The target is a DUF4265 domain-containing protein from Hyphomicrobiales, or possibly one domain of it. Its binding site combines hydrophobic strand residues with flanking loops and a helix bearing charged side chains.

Target sequence: MARRLVKVVFELDSRDWHGHGGELLWAAPVLAEHGGTHFQIENSPFFVTGIGHLDVVKAQPTENSTIYLFEKIVTRGGHSTYMLLAEEQSPKFGIYWSFLEAKGCSYESTHIKLSMGDRLLLSVDVPPSANLLEAYDILKQGEADGTWMFQEGYAHQA

Starting minibinder: RFRATWELEKDDETGERTVYVRLPFDGVIAEFVAETDDEDEDRAAIAEVLLLLRFEKRKLLERRARGEPLDLEKRYGPAIDLNVYPDPDAQ

The two are predicted to dock like this:
Amino acid sequence: MARRLVKVVFELDSRDWHGHGGELLWAAPVLAEHGGTHFQIENSPFFVTGIGHLDVVKAQPTENSTIYLFEKIVTRGGHSTYMLLAEEQSPKFGIYWSFLEAKGCSYESTHIKLSMGDRLLLSVDVPPSANLLEAYDILKQGEADGTWMFQEGYAHQA
Amino acid sequence: RFRATWELEKDDETGERTVYVRLPFDGVIAEFVAETDDEDEDRAAIAEVLLLLRFEKRKLLERRARGEPLDLEKRYGPAIDLNVYPDPDAQ
């Protein structure tokens, strides 16, 4: 059984700080049930909000057979997403991250050069097995001591 | 809706450049002020400030929810200031 990945594009406001009109997320087609219009999201977004890892979305085909245009969310995967702007060289970054990692969180990151100094932009995935309030408390602690700033991408409510 | 606007001021005598990015919300204006050296830095400053606004807006909304006044001043290194003050056009 061959597993095929596609990309789902989510529209963004290109006037925002990132300058992008859309964000592409990896997705796996949901087989057989829906005529090929449903896809399970397989990575954590940097820019789009309201989307979590393993959410199933409906998306329409485009002229490129490997890219689909997001229409709506069908089923939540139970994951939450937070975006962080972090000082990578902070001695506390590894400590706070170890607490989040112990809860099953993971992240993707990219470096950003800012006038105030280099920063790391993180897309943090919080799995449904993690206590979201405890993860949020760790995020608030890192914010309070200047290790990072953060914003909610999507907070799943069970 | 993202309704931030920006403005460039150049001092005719010194050539100094100042970028203002303003976001009105909840009866106040959140205003970032950045000093820049050239047109490329103007664009970079606007992008950096829009990024910072995303994180600061959450904090300001939390202050409002606690019933705290929104007005404040905050510095982001040597070249960027945030000022939050009452919106004269909100009344």

The binder's first helix lies across the site, with L51, L52 and F55 against the target's hydrophobic residues and E48, R54, R58 and E62 making polar contacts. All structures and binding effects here are computed, not measured, and may be mistaken.

The first mutant, E48D, F55V, E62D and Y76K, appears highly detrimental to predicted binding. It has no reliable pose, so explanations are inferences from the old contacts. Valine may be too small to replace F55 against the target's L85, M149 and F150, and lysine gives up the ring that meets its M116.

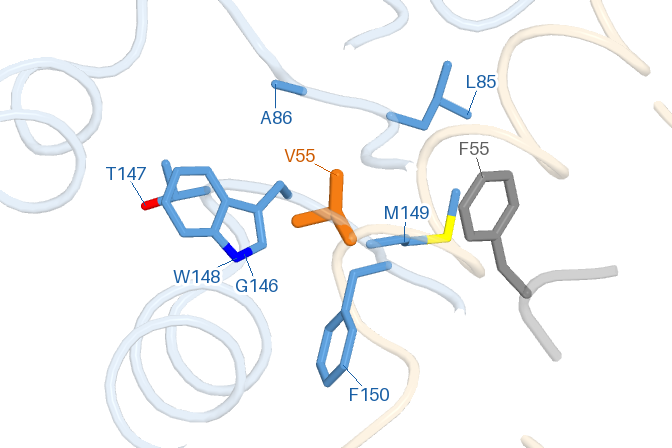
F55V overlaid on the earlier pose near target L85, M149 and F150, with the old side chain gray, the new one orange and target residues blue. These views use one predicted model apiece and draw its polar contacts as dashes; the text counts only contacts that most of the models share.

With A47Q, L52H, R54A and E56D in place, the binder is expected to bind much worse, and its placement becomes uncertain. Polar groups replace hydrophobic contacts with the target's W17, M116 and M149, while alanine cannot keep R54's salt bridge to target D16.

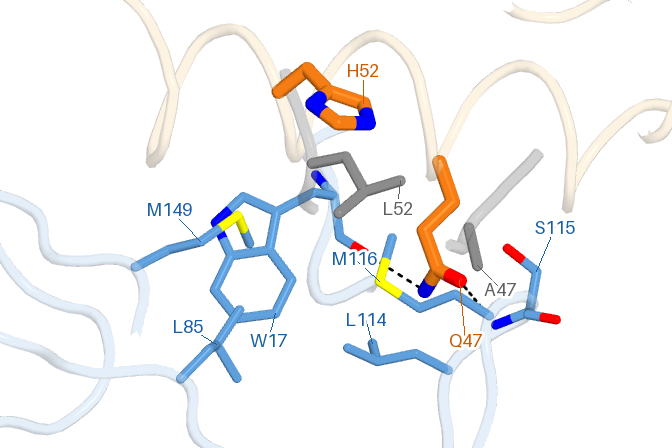
A47Q and L52H with target W17, M116 and M149.

After F2N, R54N, F55W and R58E, the binder is predicted to bind far more loosely. No dependable pose emerges. Both arginines lose the charge that pairs them with the target's D16 and E143, and E58 may repel E143.

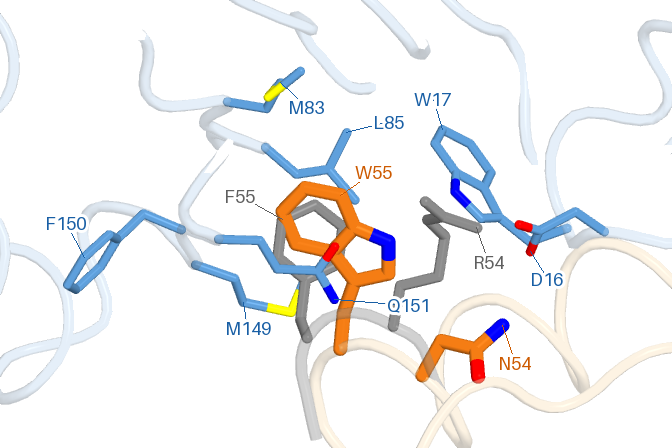
F55W and R54N with target D16, L85, M149 and F150.

The short version for L51K, R54L, R58E and E62R: much worse predicted binding, with no settled pose. The same salt bridges are forfeited, lysine brings charge toward the target's W17 and L85, and R62 would face its like-charged K140.

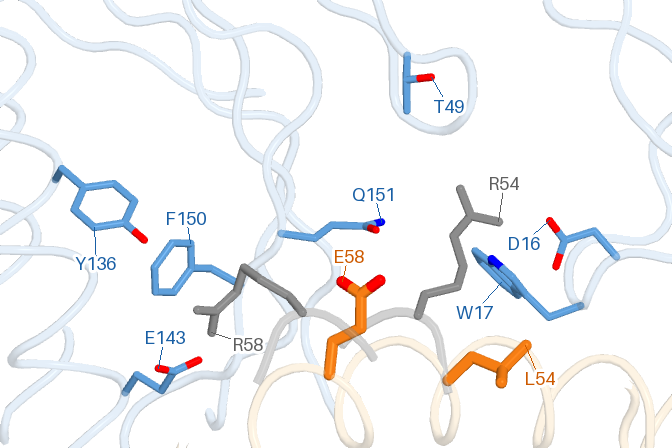
R58E and R54L overlaid on the earlier pose near target D16, E143 and F150.

The combination L52F, F55D and E62W appears very harmful to computed binding, and the model cannot place it reliably. Burying aspartate among the target's L85, M149 and F150 would be costly, since a charge must shed its water. Tryptophan also removes the salt bridge to target K140.

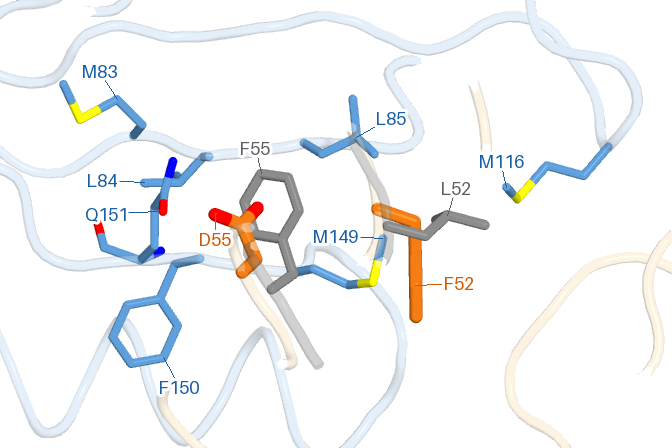
F55D and L52F overlaid on the earlier pose near target L85, M116 and M149.

Carrying R54S, F55Y, E56W and E62Q, the binder is expected to bind much worse, again without a trustworthy pose. Tyrosine adds a hydroxyl to a hydrophobic contact, and the charges pairing with target D16 and K140 disappear. Their separate effects cannot be untangled.

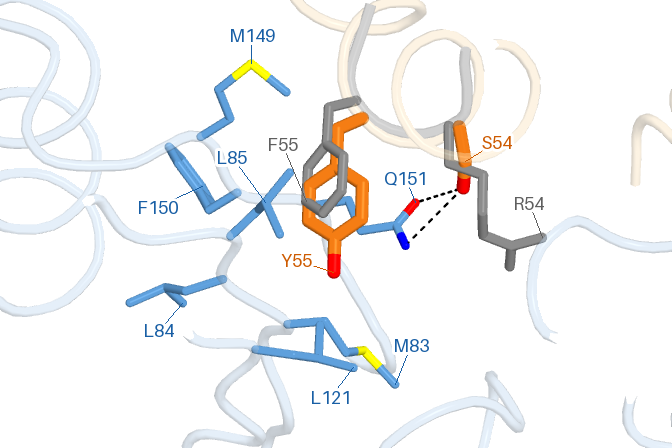
F55Y and R54S with target M83, L85, M149 and F150.

After T36A, A45L and K57Y, the binder is predicted to bind tighter, and this becomes the best design so far. None of these positions steadily touches the target before or after, so the contacts do not explain the gain.

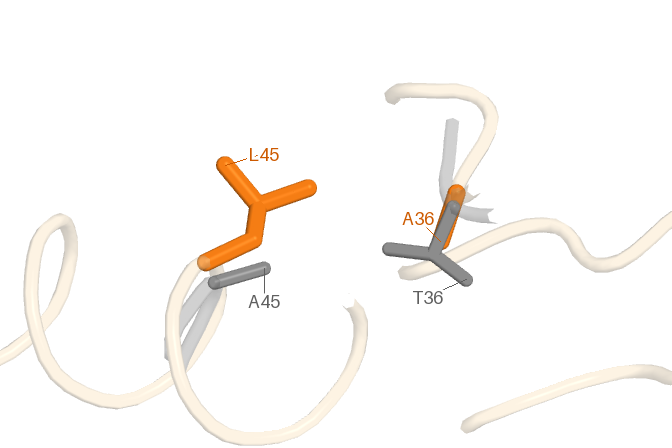
T36A and A45L, with the old binder overlaid on the new pose and no target residue close enough to draw.

For D26F, G27V and V49I, the prediction is better binding, and all three are carried forward. These strand and helix positions also make no steady target contact. The more hydrophobic side chains might firm up the binder's fold, but that is conjecture.

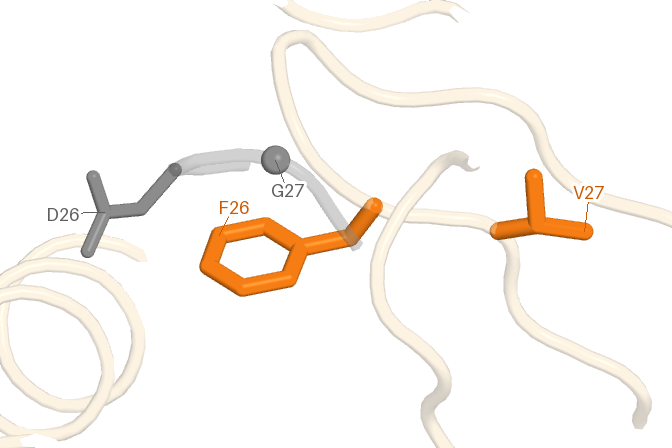
D26F and G27V, with the old binder overlaid on the new pose and no target residue close enough to draw.

The set R54S, E56R and R75L appears detrimental to modelled binding. Serine hydrogen-bonds to the target's Q151 but loses the salt bridge to D16, a plausible cost. The binder's R56 and L75 both rest against target M149, and its Y76 gains contact with M116, evidently without compensating.

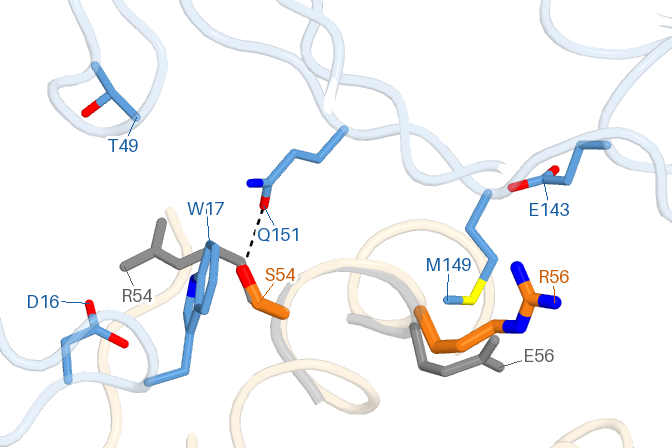
R54S and E56R with target D16, M149 and Q151.

With R1H, W6F and E48K, the binder is expected to bind far worse and has no dependable pose. In the best design so far, R1 hydrogen-bonds to target T49, W6 lies against and hydrogen-bonds to target R15, and E48 hydrogen-bonds to target S115 and its backbone. Lysine cannot accept hydrogen bonds as glutamate does, which may matter here.

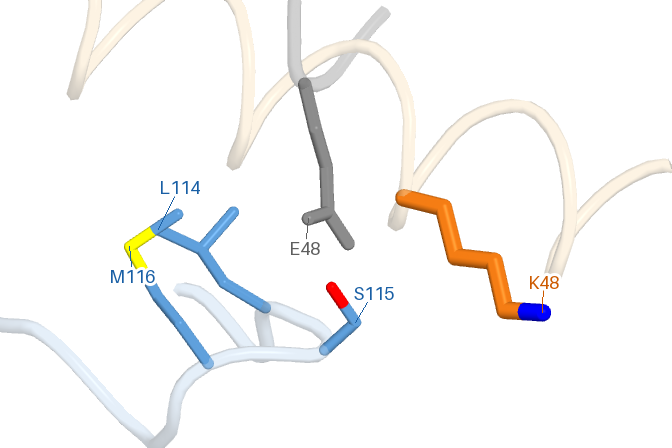
E48K overlaid on the earlier pose beside target L114, S115 and M116.

After Y20F, A47G, F55L and P78F, the binder is predicted to bind tighter, making this the best design so far. Leucine keeps contact with the target's L85, M149, F150 and Q151 while giving up M83 and L84. The new F78 reaches target M116, G47 only grazes W17, and the binder's R43 gains hydrogen bonds to the backbone of target S14 and D16. F20 makes no steady contact. No single mutation can claim the gain.

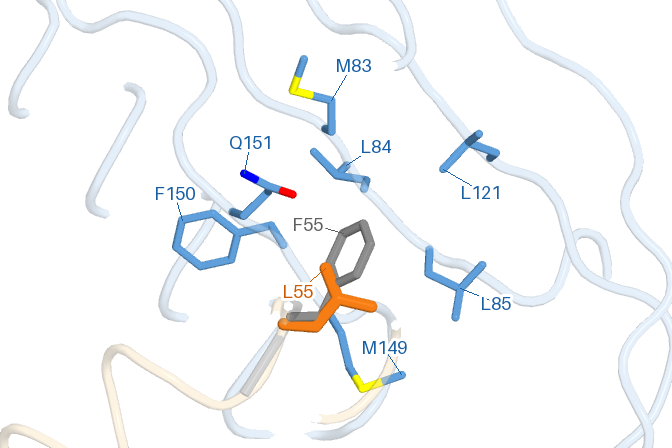
F55L with target M83, L84, L85, M149, F150 and Q151.

In brief, G47A, L50D, R54Y and K59Y give much worse computed binding, with the pose left uncertain. Aspartate replaces a leucine lying against the target's D16 and W17 just as R54's positive charge is removed, so repulsion from D16 is a reasonable suspect.

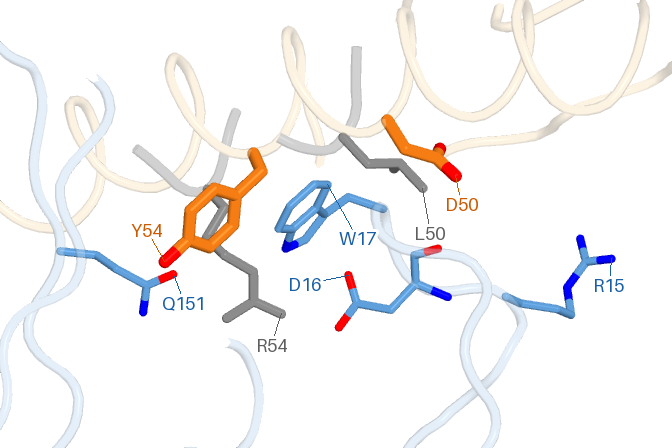
R54Y and L50D overlaid on the earlier pose near target D16 and W17.

Together, R43Y, E48K, R54Q and K59R appear strongly detrimental to predicted binding. No reliable pose remains. The mutations threaten the binder's polar links to both target loops, at S14 and D16 on one and S115 on the other.

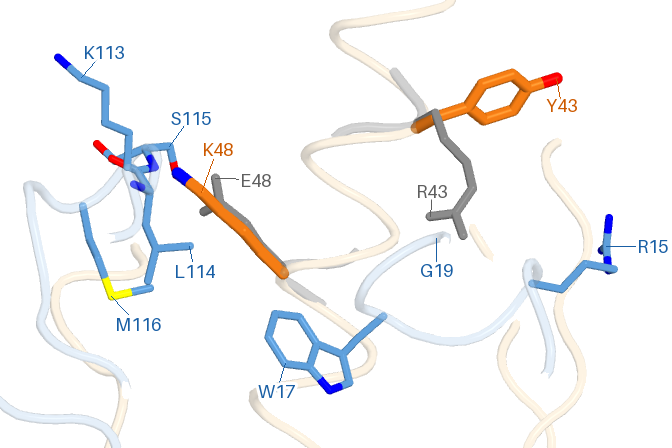
E48K and R43Y overlaid on the earlier pose near target R15, W17 and S115.

Given L45F, L51E and R75G, the binder is expected to bind much worse and cannot be placed with confidence. Glutamate puts a charge where leucine meets the target's W17, probably a poor trade, and glycine removes the side chain lying along target G146 and M149.

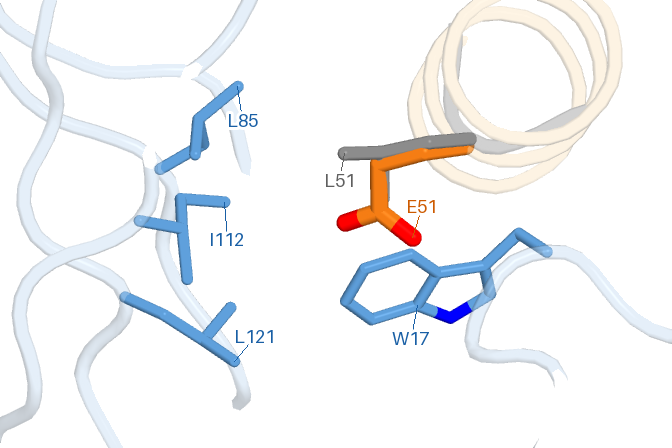
L51E overlaid on the earlier pose near target W17, L85 and I112.

After R43K, L55F and L82M, the binder is predicted to bind more loosely. Phenylalanine regains the target's M83 and L84, and the binder's E62 pairs with K140, but K43 loses the backbone hydrogen bonds to target S14 and D16. M82 makes no steady contact. Losing those hydrogen bonds may outweigh the added contacts, though the mutations are not tested separately.

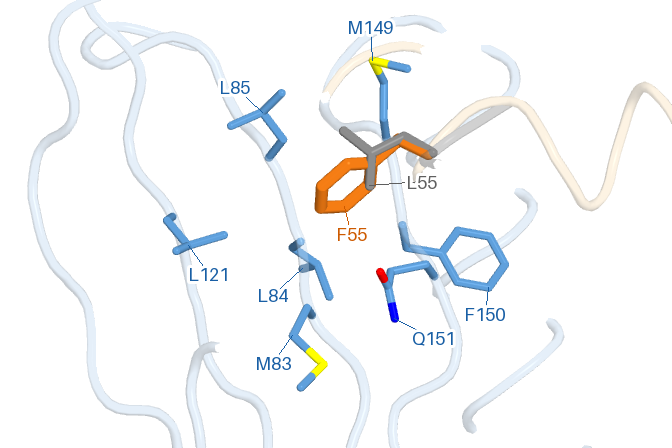
L55F with target M83, L84, L85, M149 and F150.

The upshot of W6V, E56A and R75T is far worse predicted binding. V6 loses target R15, and the binder's R43 lets go of the same loop. T75 loses target M149 and only brushes G146, while A56 still grazes M149. New contacts from binder L52 to M116 and E62 to K140 do not appear to compensate.

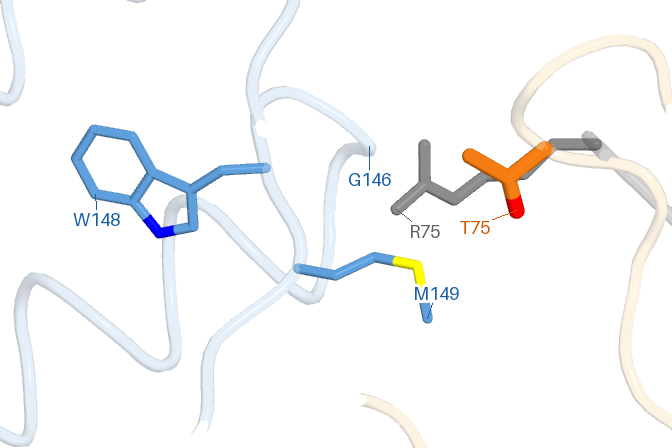
R75T with target G146, W148 and M149.

The combination E48D, R75T and F78D appears inconsequential for modelled binding, and the best design so far stands. Aspartate preserves the hydrogen bonds to target S115. T75 and D78 lose their contacts, perhaps offset as the binder's L45 meets S115, K74 meets M149 and K59 forms a salt bridge with E143. Since R75T is tolerated here, W6V becomes the stronger suspect in the previous mutant.

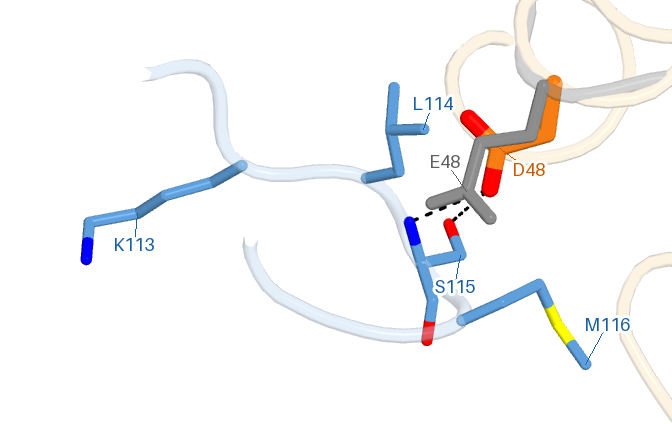
E48D with target L114, S115 and M116.

The best design overall is the eleventh mutant, which carries Y20F, D26F, G27V, T36A, A45L, A47G, V49I, F55L, K57Y and P78F. It is predicted to bind far better than the start, with a confidently modelled interface.

Final sequence: RFRATWELEKDDETGERTVFVRLPFFVVIAEFVAEADDEDEDRALIGEILLLLRLEYRKLLERRARGEPLDLEKRYGFAIDLNVYPDPDAQ

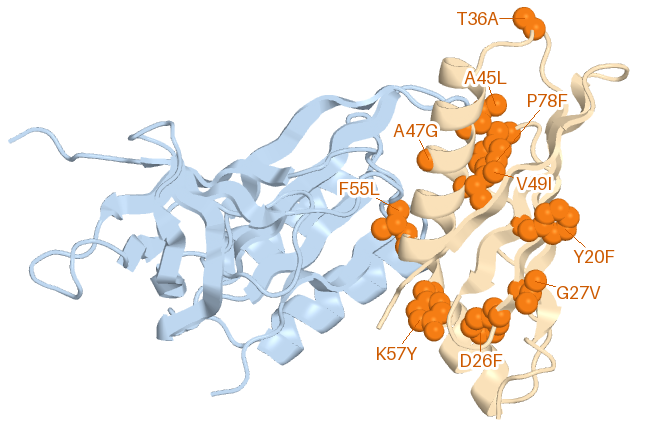
The final complex, with the target pale blue, the binder pale orange and side chains that differ from the start as orange spheres.

The predictions favor a helix with a hydrophobic center and polar anchors around it. At the center, binder L50 and L51 meet the target's W17, and leucine at 55, or less favorably perhaps phenylalanine, meets its L85, M149 and F150. Around them, the models favor W6 against target R15, R43 reaching the backbone of that loop, an acidic residue at 48 for target S115, and arginines at 54 and 58 for target D16 and E143. The binder's contacts from 75 and 78 look more negotiable.

The predictions disfavor charge at binder positions 50, 51 and 55, lysine at 48, glutamate at 58, and replacing W6, R43 or R54. Because every mutant combines several mutations, each of these preferences remains an inference.